# Side-chain replacements in a nanobody against a ParB/Sulfiredoxin domain protein

The target was a ParB/Sulfiredoxin domain-containing protein from an Anaerolineales bacterium, or possibly one domain of it: MRFASKIRPIGRIPPLWQHIRSILGSRTSHLPNLAEVTADCIILGHTYAGRQTISLNQIRGSTTQARSRDFDANFRPLTRHNIDRWQHIAAAYRRGKRLSPVTLIEVNGVYFVEDGHHRISVAKAENWSDIEAEVTVLQMTRALPWK

The starting binder was a 126-residue nanobody: EVQLVESGGGLVQAGDSLRLSCTASGRTSGVMSMAWFRQAPGKEREFVSVISKGGIRKDYADSVRGRFSISADSAKNTVYLQMNSLKPEDTAVYYCAVSNDLIPENYRSPGSYDHWGQGTQVTVSS

Folding the sequences together gives this model.
Amino acid sequence: MRFASKIRPIGRIPPLWQHIRSILGSRTSHLPNLAEVTADCIILGHTYAGRQTISLNQIRGSTTQARSRDFDANFRPLTRHNIDRWQHIAAAYRRGKRLSPVTLIEVNGVYFVEDGHHRISVAKAENWSDIEAEVTVLQMTRALPWK
Amino acid sequence: EVQLVESGGGLVQAGDSLRLSCTASGRTSGVMSMAWFRQAPGKEREFVSVISKGGIRKDYADSVRGRFSISADSAKNTVYLQMNSLKPEDTAVYYCAVSNDLIPENYRSPGSYDHWGQGTQVTVSS
């Protein structure tokens, strides 16, 4: 902690990626929510990054509160309705059906699901390494701690 | 607890423009989207427009698309609804609402929103 008469603590504010990692590492029984992870952050801008192949290991949360409660931190469905939806998606993939890309919001190399939670859940359970996604990159910085 | 205040309503003639404002105060750190709804006498609240934090996503009801434009000023915690080419059918009380979701899955439903303003009256005469 800095005293009020001290110099501004430049370089002592943790980088955004360390902040995000710390929040994601705080074990929860549900999928982390973008609002929770970014509560201390300021949005600087955004860029549509297009269709990309994204590693499932980097997909760590949800942009909606309802879906954050529907899945655990490993994207396993937690309610009967979501298990039924999961089974439908799994059957489609096993028949070789190509489903539309998921949509993701990226913050500093960490991805939050906007649409496609069940597709990601099935892909993870089927031991896929990656998934096709439409990606929007969200540029953020942390708010200064004394203000 | 978040508090929402709408302003900018009034009486105008068909073809005129109005700009509504909705300012959020209190516990705003979890607000990820803001929407406009409207309610005409004897009707249910209907979706008008939504904007996500940072302007990442926007949408409009078909009845206003091309005439209304939603925008935000993050520094003022304020969302605007620019209403052009107003019609008598646009007469309603306009409400703003907020959600913790970047865009709620059922964003056209009033039930997707956690907090609401008191509303501002817009009246469009022929």
């Amino acid at each position: 902690m800095r005293f009020a008469s001290k110099i501004r603590p430049i370089g002592r504010i943790p980088p955004l990626w360390q902040h995000i990692r710390s929040i994601l590492g705080s074990r929860t029984s549900h999928l982390p929510n973008l609002a929770e992870v970014t509560a201390d952050c300021i949005i600087l801008g955004h860029t549509y990054a297009g269709r990309q192949t994204i590693s499932l290991n980097q997909i760590r949360g949800s942009t909606t509160q309802a879906r954050s409660r529907d899945f655990d931190a490993n994207f396993r469905p937690l309610t009967r309705h979501n298990i039924d939806r999961w089974q439908h998606i799994a059957a489609a993939y096993r028949r070789g059906k190509r489903l539309s890309p998921v949509t993701l919001i990226e913050v500093n190399g960490v991805y939050f699901v906007e649409d496609g939670h069940h597709r990601i859940s099935v892909a993870k359970a089927e031991n896929w390494s990656d998934i096709e996604a439409e990606v929007t990159v969200l540029q953020m910085t942390r708010a200064l701690p004394w203000k | 607890e978040v508090q929402l205040v709408e302003s900018g309503g009034g009486l105008v003639q068909a073809g005129d423009s109005l700009r509504l404002s909705c300012t959020a105060s209190g516990r705003t750190s979890g607000v990820m989207s803001m929407a406009w709804f409207r309610q005409a006498p004897g009707k249910e609240r209907e979706f008008v427009s939504v904007i996500s934090k940072g302007g990442i996503r926007k949408d409009y009801a078909d009845s206003v698309r091309g005439r209304f434009s939603i925008s935000a000023d993050s520094a003022k915690n304020t969302v605007y609804l620019q209403m052009n080419s107003l019609k008598p059918e646009d007469t309603a009380v306009y409400y703003c609402a907020v959600s913790n979701d970047l865009i709620p899955e059922n964003y056209r439903s009033p039930g997707s929103y956690d907090h609401w303003g008191q509303g501002t009256q817009v009246t469009v005469s022929s």

The site comprised target helices around Leu34 and Gln65, neighbouring loops, and strands bearing Ile43, His46, Ile105, Glu114, Thr136 and Leu138. Numbering is sequential along each chain and follows no antibody scheme. All structures and binding effects were model predictions, and experiments might show otherwise.

## 1. Position 30

With methionine in place of Gly30 in CDR1, the nanobody was predicted to bind far more tightly. Glycine had only grazed the target's Ala35, whereas methionine lay against both Ala35 and Glu36, probably covering helix surface that had been left bare. This candidate became the baseline.

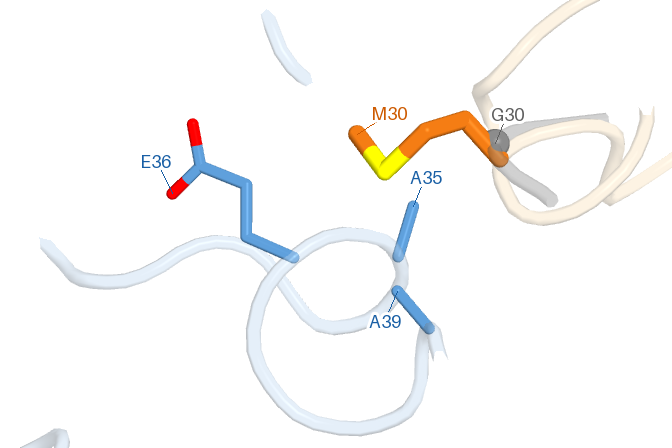
Methionine (orange) in place of Gly30 (gray), beside target Ala35, Glu36 and Ala39 (blue). Only one of the repeated predictions is pictured each time, with dashes for its possible hydrogen bonds; the text counts only contacts that most of the models share.

## 2. Positions 30, 101 and 102

Asparagine, glutamine and lysine in place of Met30, Asp101 and Leu102 made predicted binding far weaker. In the baseline, Asp101 hydrogen-bonded to the backbone of target Gln65, and Leu102 rested on target Thr63 and Ile105. A charge may have suited that greasy spot poorly, but no reliable complex emerged to show it.

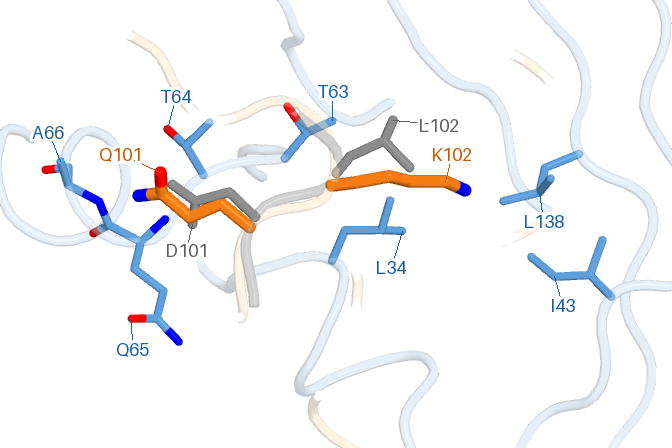
Lys102 and Gln101, overlaid on the baseline pose near target Thr63, Thr64 and Gln65.

## 3. Position 56

A candidate with tyrosine in place of Ile56 in CDR2 was predicted to bind more weakly. The ring kept isoleucine's contacts with target His46 and Leu138, reached Ile105 and Thr136, and hydrogen-bonded to Glu114. However, the binder's Arg57 lost its hydrogen bond to target Thr136, and Leu102 its packing against target Thr63. These losses may have outweighed the gains.

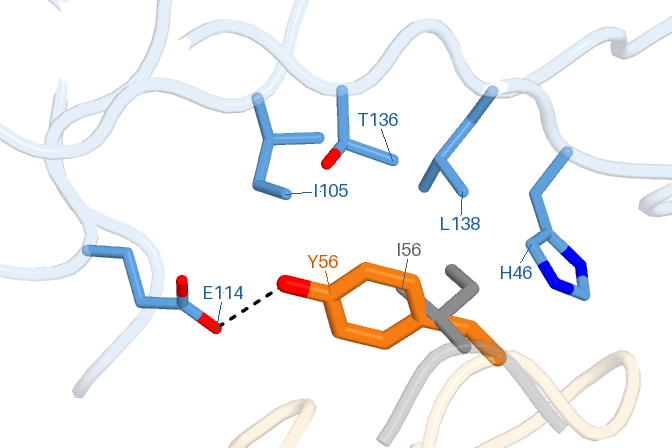
Tyrosine in place of Ile56, among target His46, Ile105, Glu114, Thr136 and Leu138.

## 4. Positions 54, 56, 100 and 101

Isoleucine and asparagine in place of Gly54 and Ile56, with serines in place of Asn100 and Asp101, greatly weakened predicted binding. Ile54 gained packing against target Ile43 and Leu138, while Asn56 left Leu138 and hydrogen-bonded to target Glu114. The binder's Arg57 again lost its hydrogen bond. These mixed changes did not explain so large a decline.

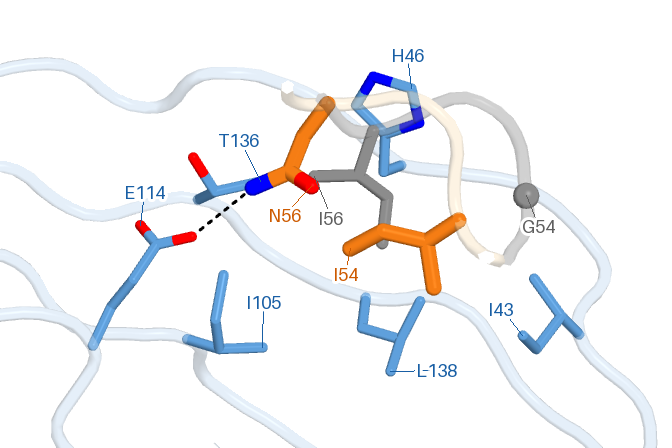
Asn56 and Ile54 near target Ile43, His46, Glu114 and Leu138.

## 5. Positions 53, 57 and 103

With tyrosine, histidine and phenylalanine in place of Lys53, Arg57 and Ile103, the nanobody was predicted to bind far more weakly. Its placement was uncertain. Histidine, shorter than arginine and mostly neutral, was unlikely to preserve the salt bridge to target Glu114, although its effect was not isolated.

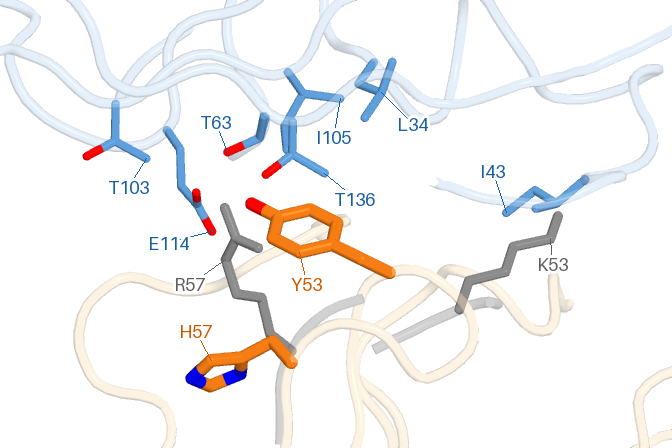
Tyr53 and His57, overlaid on the baseline pose near target Ile43, Glu114 and Thr136.

## 6. Positions 32, 53, 57 and 100

Much weaker binding was predicted for tyrosine, valine, methionine and leucine in place of Met32, Lys53, Arg57 and Asn100. No dependable arrangement was found. The replacements removed the charge paired with target Glu114 and may also have disturbed packing against target Leu34, Ala35 and Ile43.

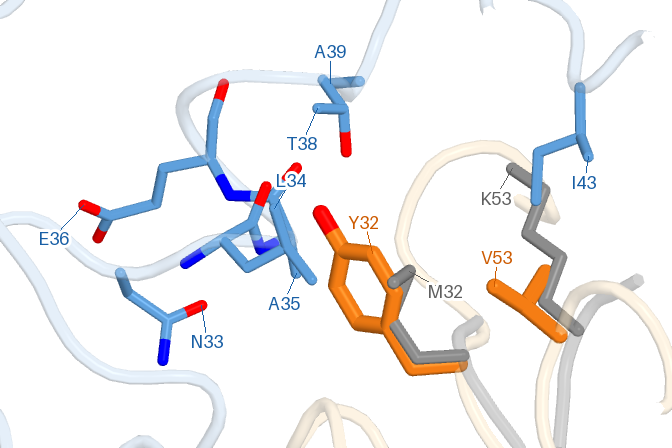
Tyr32 and Val53, overlaid on the baseline pose near target Leu34, Ala35 and Ile43.

## 7. Positions 54, 100 and 101

Glutamates in place of Gly54 and Asp101, with tyrosine in place of Asn100, gave a candidate predicted to bind far more weakly. Its geometry remained unresolved. Gly54's backbone had hydrogen-bonded to target His46, and Asp101 to the backbone of target Gln65; longer acidic side chains might have strained either arrangement.

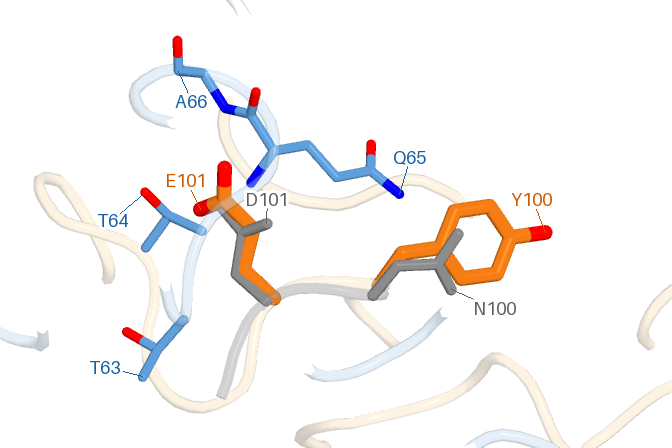
Glu101 and Tyr100, overlaid on the baseline pose near target Thr64 and Gln65.

## 8. Positions 29, 30, 54 and 105

Predicted binding fell sharply with glycine, isoleucine, leucine and aspartate in place of Ser29, Met30, Gly54 and Glu105. The new contacts could not be assigned. Possible costs included losing methionine's fit against the target helix and shortening the acid that formed a salt bridge with target Arg67.

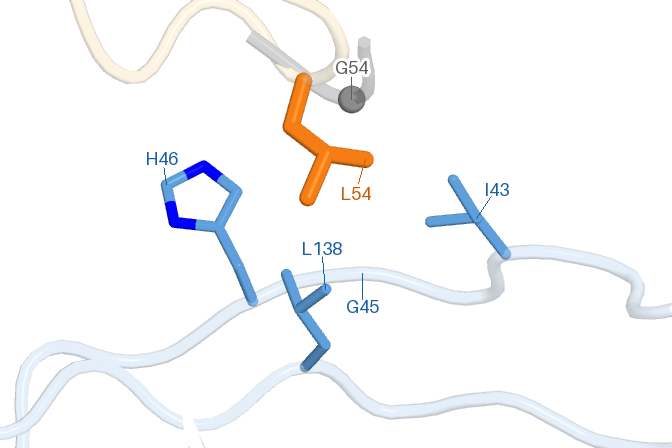
Leucine in place of Gly54, near target Ile43, His46 and Leu138.

## 9. Position 32

With only glutamine in place of Met32, the nanobody was predicted to bind far more weakly. Methionine had nestled against target Leu34 and Ala35, and the candidate could not be positioned reliably. In this background, a polar amide was apparently a poor substitute on that nonpolar patch.

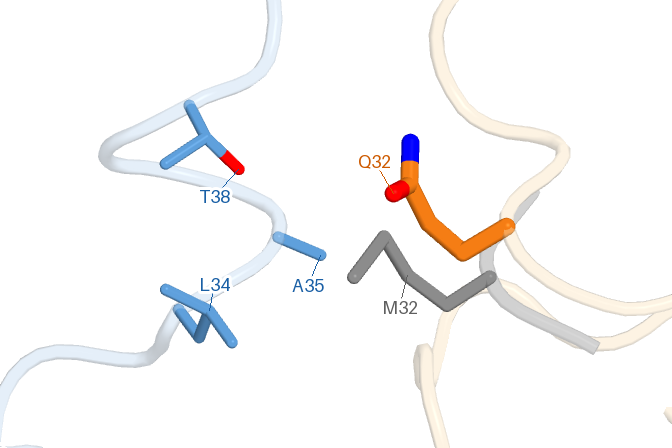
Glutamine in place of Met32, beside target Leu34, Ala35 and Thr38.

## 10. Positions 32, 101 and 105

Asparagines in place of Met32 and Asp101, with serine in place of Glu105, left predicted binding much weaker. No trustworthy complex was obtained. Serine could not supply the salt bridge to target Arg67, and Asn32 offered less surface to target Leu34 and Ala35; either might have contributed.

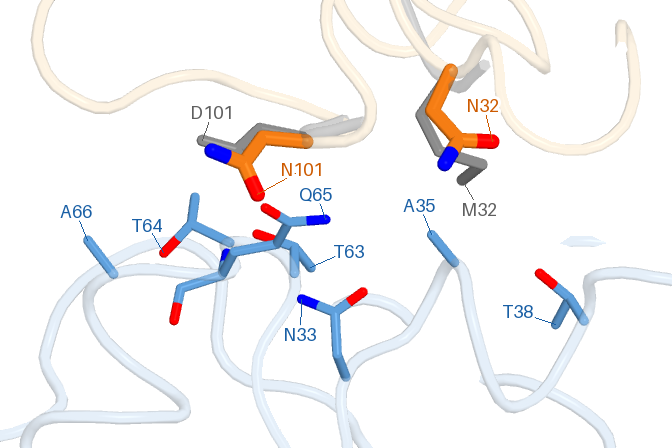
Asn101 and Asn32, overlaid on the baseline pose near target Ala35, Thr64 and Gln65.

## 11. Positions 56, 57 and 105

The candidate bearing leucine, lysine and threonine in place of Ile56, Arg57 and Glu105 was predicted to bind far more weakly. Its orientation was unclear, but both salt bridges were plausibly at risk: threonine had no charge for target Arg67, and lysine lacked arginine's forked tip for target Glu114.

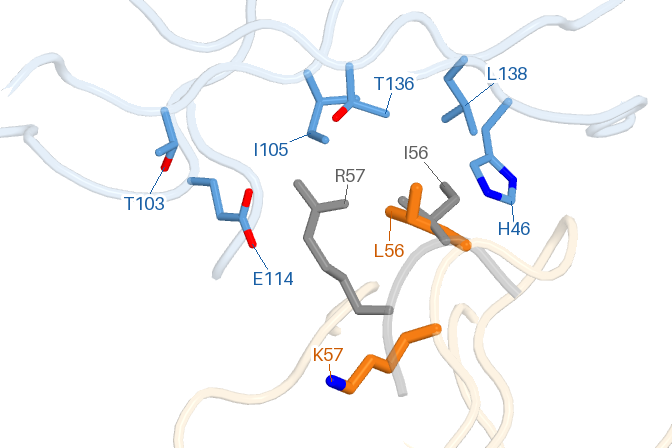
Leu56 and Lys57 near target His46, Glu114, Thr136 and Leu138.

## 12. Positions 32, 53, 56 and 100

With glutamine and phenylalanine in place of Met32 and Lys53, and tyrosines in place of Ile56 and Asn100, the nanobody was predicted to bind more tightly. It became the baseline.

Gln32 retained packing against target Leu34 and Ala35, reached Ile43 and hydrogen-bonded to Thr38. Phe53 lay on target Ile43, Tyr56 on target Ile105 and Thr136, and Tyr100 on target Gln65, which asparagine had only brushed. Framework Ser74 gained a hydrogen bond to the backbone of target Ile43. Leu102 met target Leu34 and Leu138 but lost its backbone bond to Thr63, and the binder's Arg57 lost its salt bridge and hydrogen bond.

Gln32 and Tyr56 had each been unfavourable alone, so their effects apparently depended on the accompanying replacements.

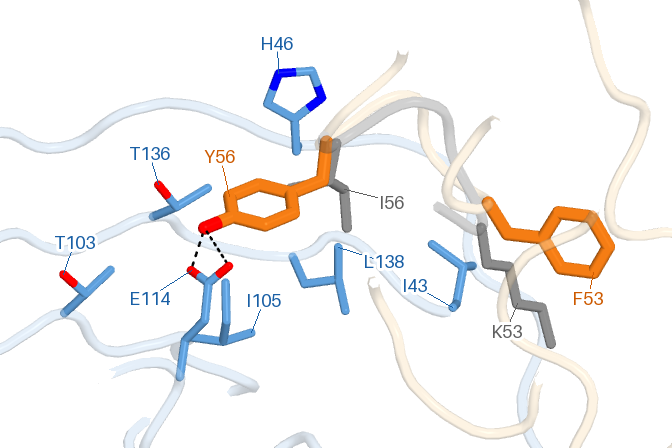
Tyr56 and Phe53 near target Ile43, Ile105 and Thr136.

## 13. Position 53

Leucine in place of Phe53 weakened predicted binding. It scarcely reached target Ile43, suggesting that the broad ring covered this hydrophobic strand residue better. The binder's Leu102 regained packing and a backbone hydrogen bond with target Thr63, but this did not compensate.

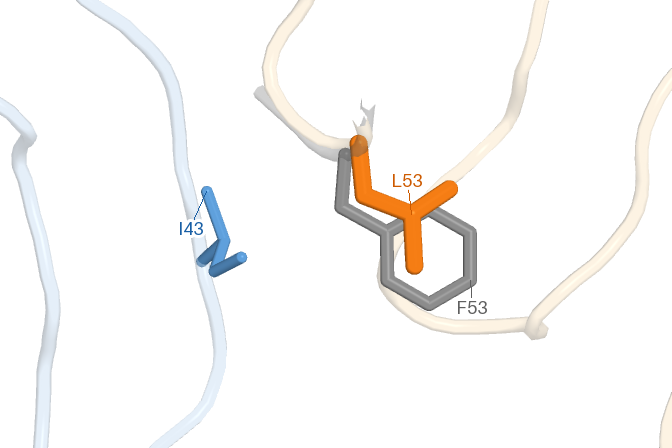
Leucine in place of Phe53, beside target Ile43.

## 14. Position 56

With histidine in place of Tyr56, the candidate was predicted to bind far more weakly. No credible bound arrangement emerged. The smaller, more polar ring may have been unable to reproduce tyrosine's packing across target Ile105 and Thr136.

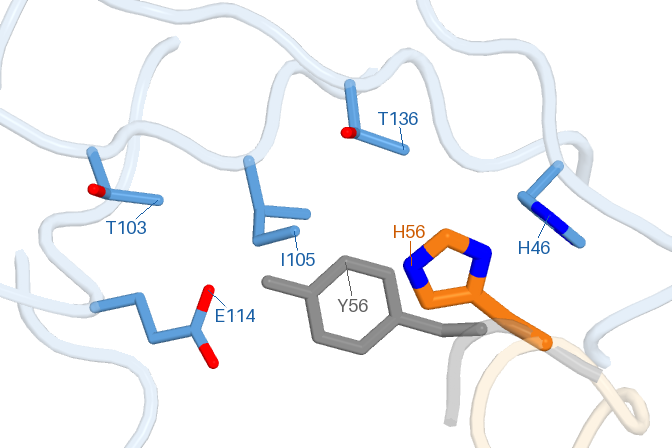
His56, overlaid on the baseline pose near target Ile105, Glu114 and Thr136.

## 15. Positions 29, 103 and 108

Glycines in place of Ser29 and Arg108, with phenylalanine in place of Ile103, tightened predicted binding and were carried forward. Direct contacts did not explain this: Gly29 touched target Ala39 less than serine had, position 103 still only skimmed the target, and position 108 made no lasting contact.

The benefit may have been indirect. Arg57 recovered its salt bridge to target Glu114, Leu102 regained its backbone bond to target Thr63, and Asp101 added a hydrogen bond to target Gln65, although Gln32 lost its bond to target Thr38.

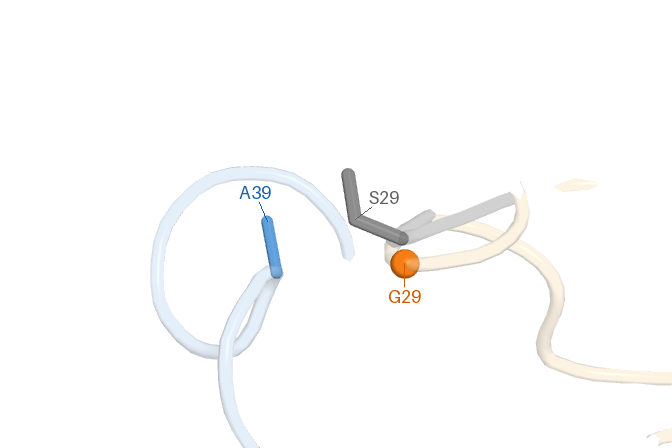
Glycine in place of Ser29, beside target Ala39.

## 16. Positions 30, 54, 56 and 102

Far weaker binding was predicted with isoleucine, tyrosine, lysine and tryptophan in place of Met30, Gly54, Tyr56 and Leu102. The complex could not be modelled with confidence. Tryptophan may have crowded leucine's space among target Leu34, Ile105 and Leu138, but the other replacements also altered contact residues.

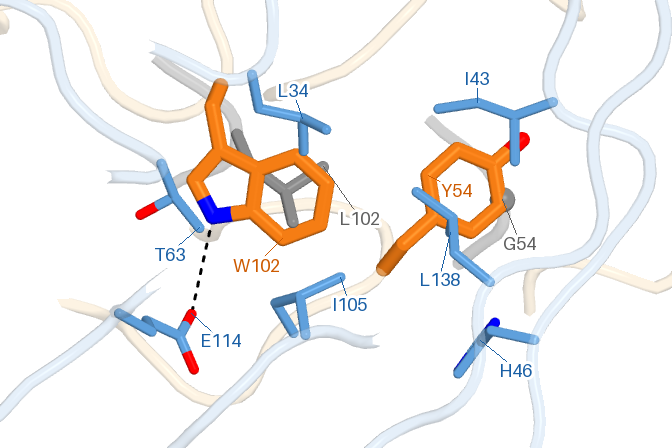
Trp102 and Tyr54 near target Leu34, His46, Ile105 and Leu138.

## The resulting design

Candidate 15 was the best overall, with a confidently modelled interface, and was predicted to bind far more tightly than the starting nanobody: EVQLVESGGGLVQAGDSLRLSCTASGRTGMVQSMAWFRQAPGKEREFVSVISFGGYRKDYADSVRGRFSISADSAKNTVYLQMNSLKPEDTAVYYCAVSYDLFPENYGSPGSYDHWGQGTQVTVSS

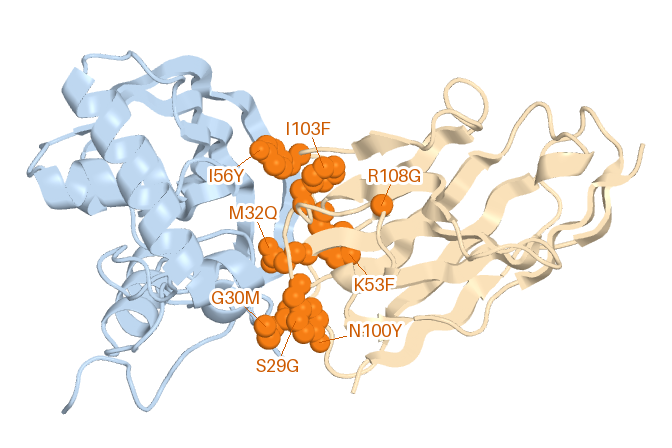
The final complex, with the target pale blue, the binder pale orange and side chains differing from the start as orange spheres.

The predictions favoured broad packing surfaces: methionine at binder position 30 against target Ala35 and Glu36, phenylalanine at 53 over target Ile43, and leucine at 102 among target Leu34, Ile105 and Leu138. Gln32 and Tyr56 were favoured only when introduced together with Phe53 and Tyr100. Polar contacts completed the interface, with Arg57 and Glu105 pairing with target Glu114 and Arg67, Asp101 and Asp114 bonding to target Gln65, and the Gly54 backbone to target His46.

The predictions argued against leucine at 53 and histidine at 56. They also favoured leaving Gly54, Arg57, Asp101, Leu102 and Glu105 intact, though less certainly, because these binder residues were only ever replaced alongside others.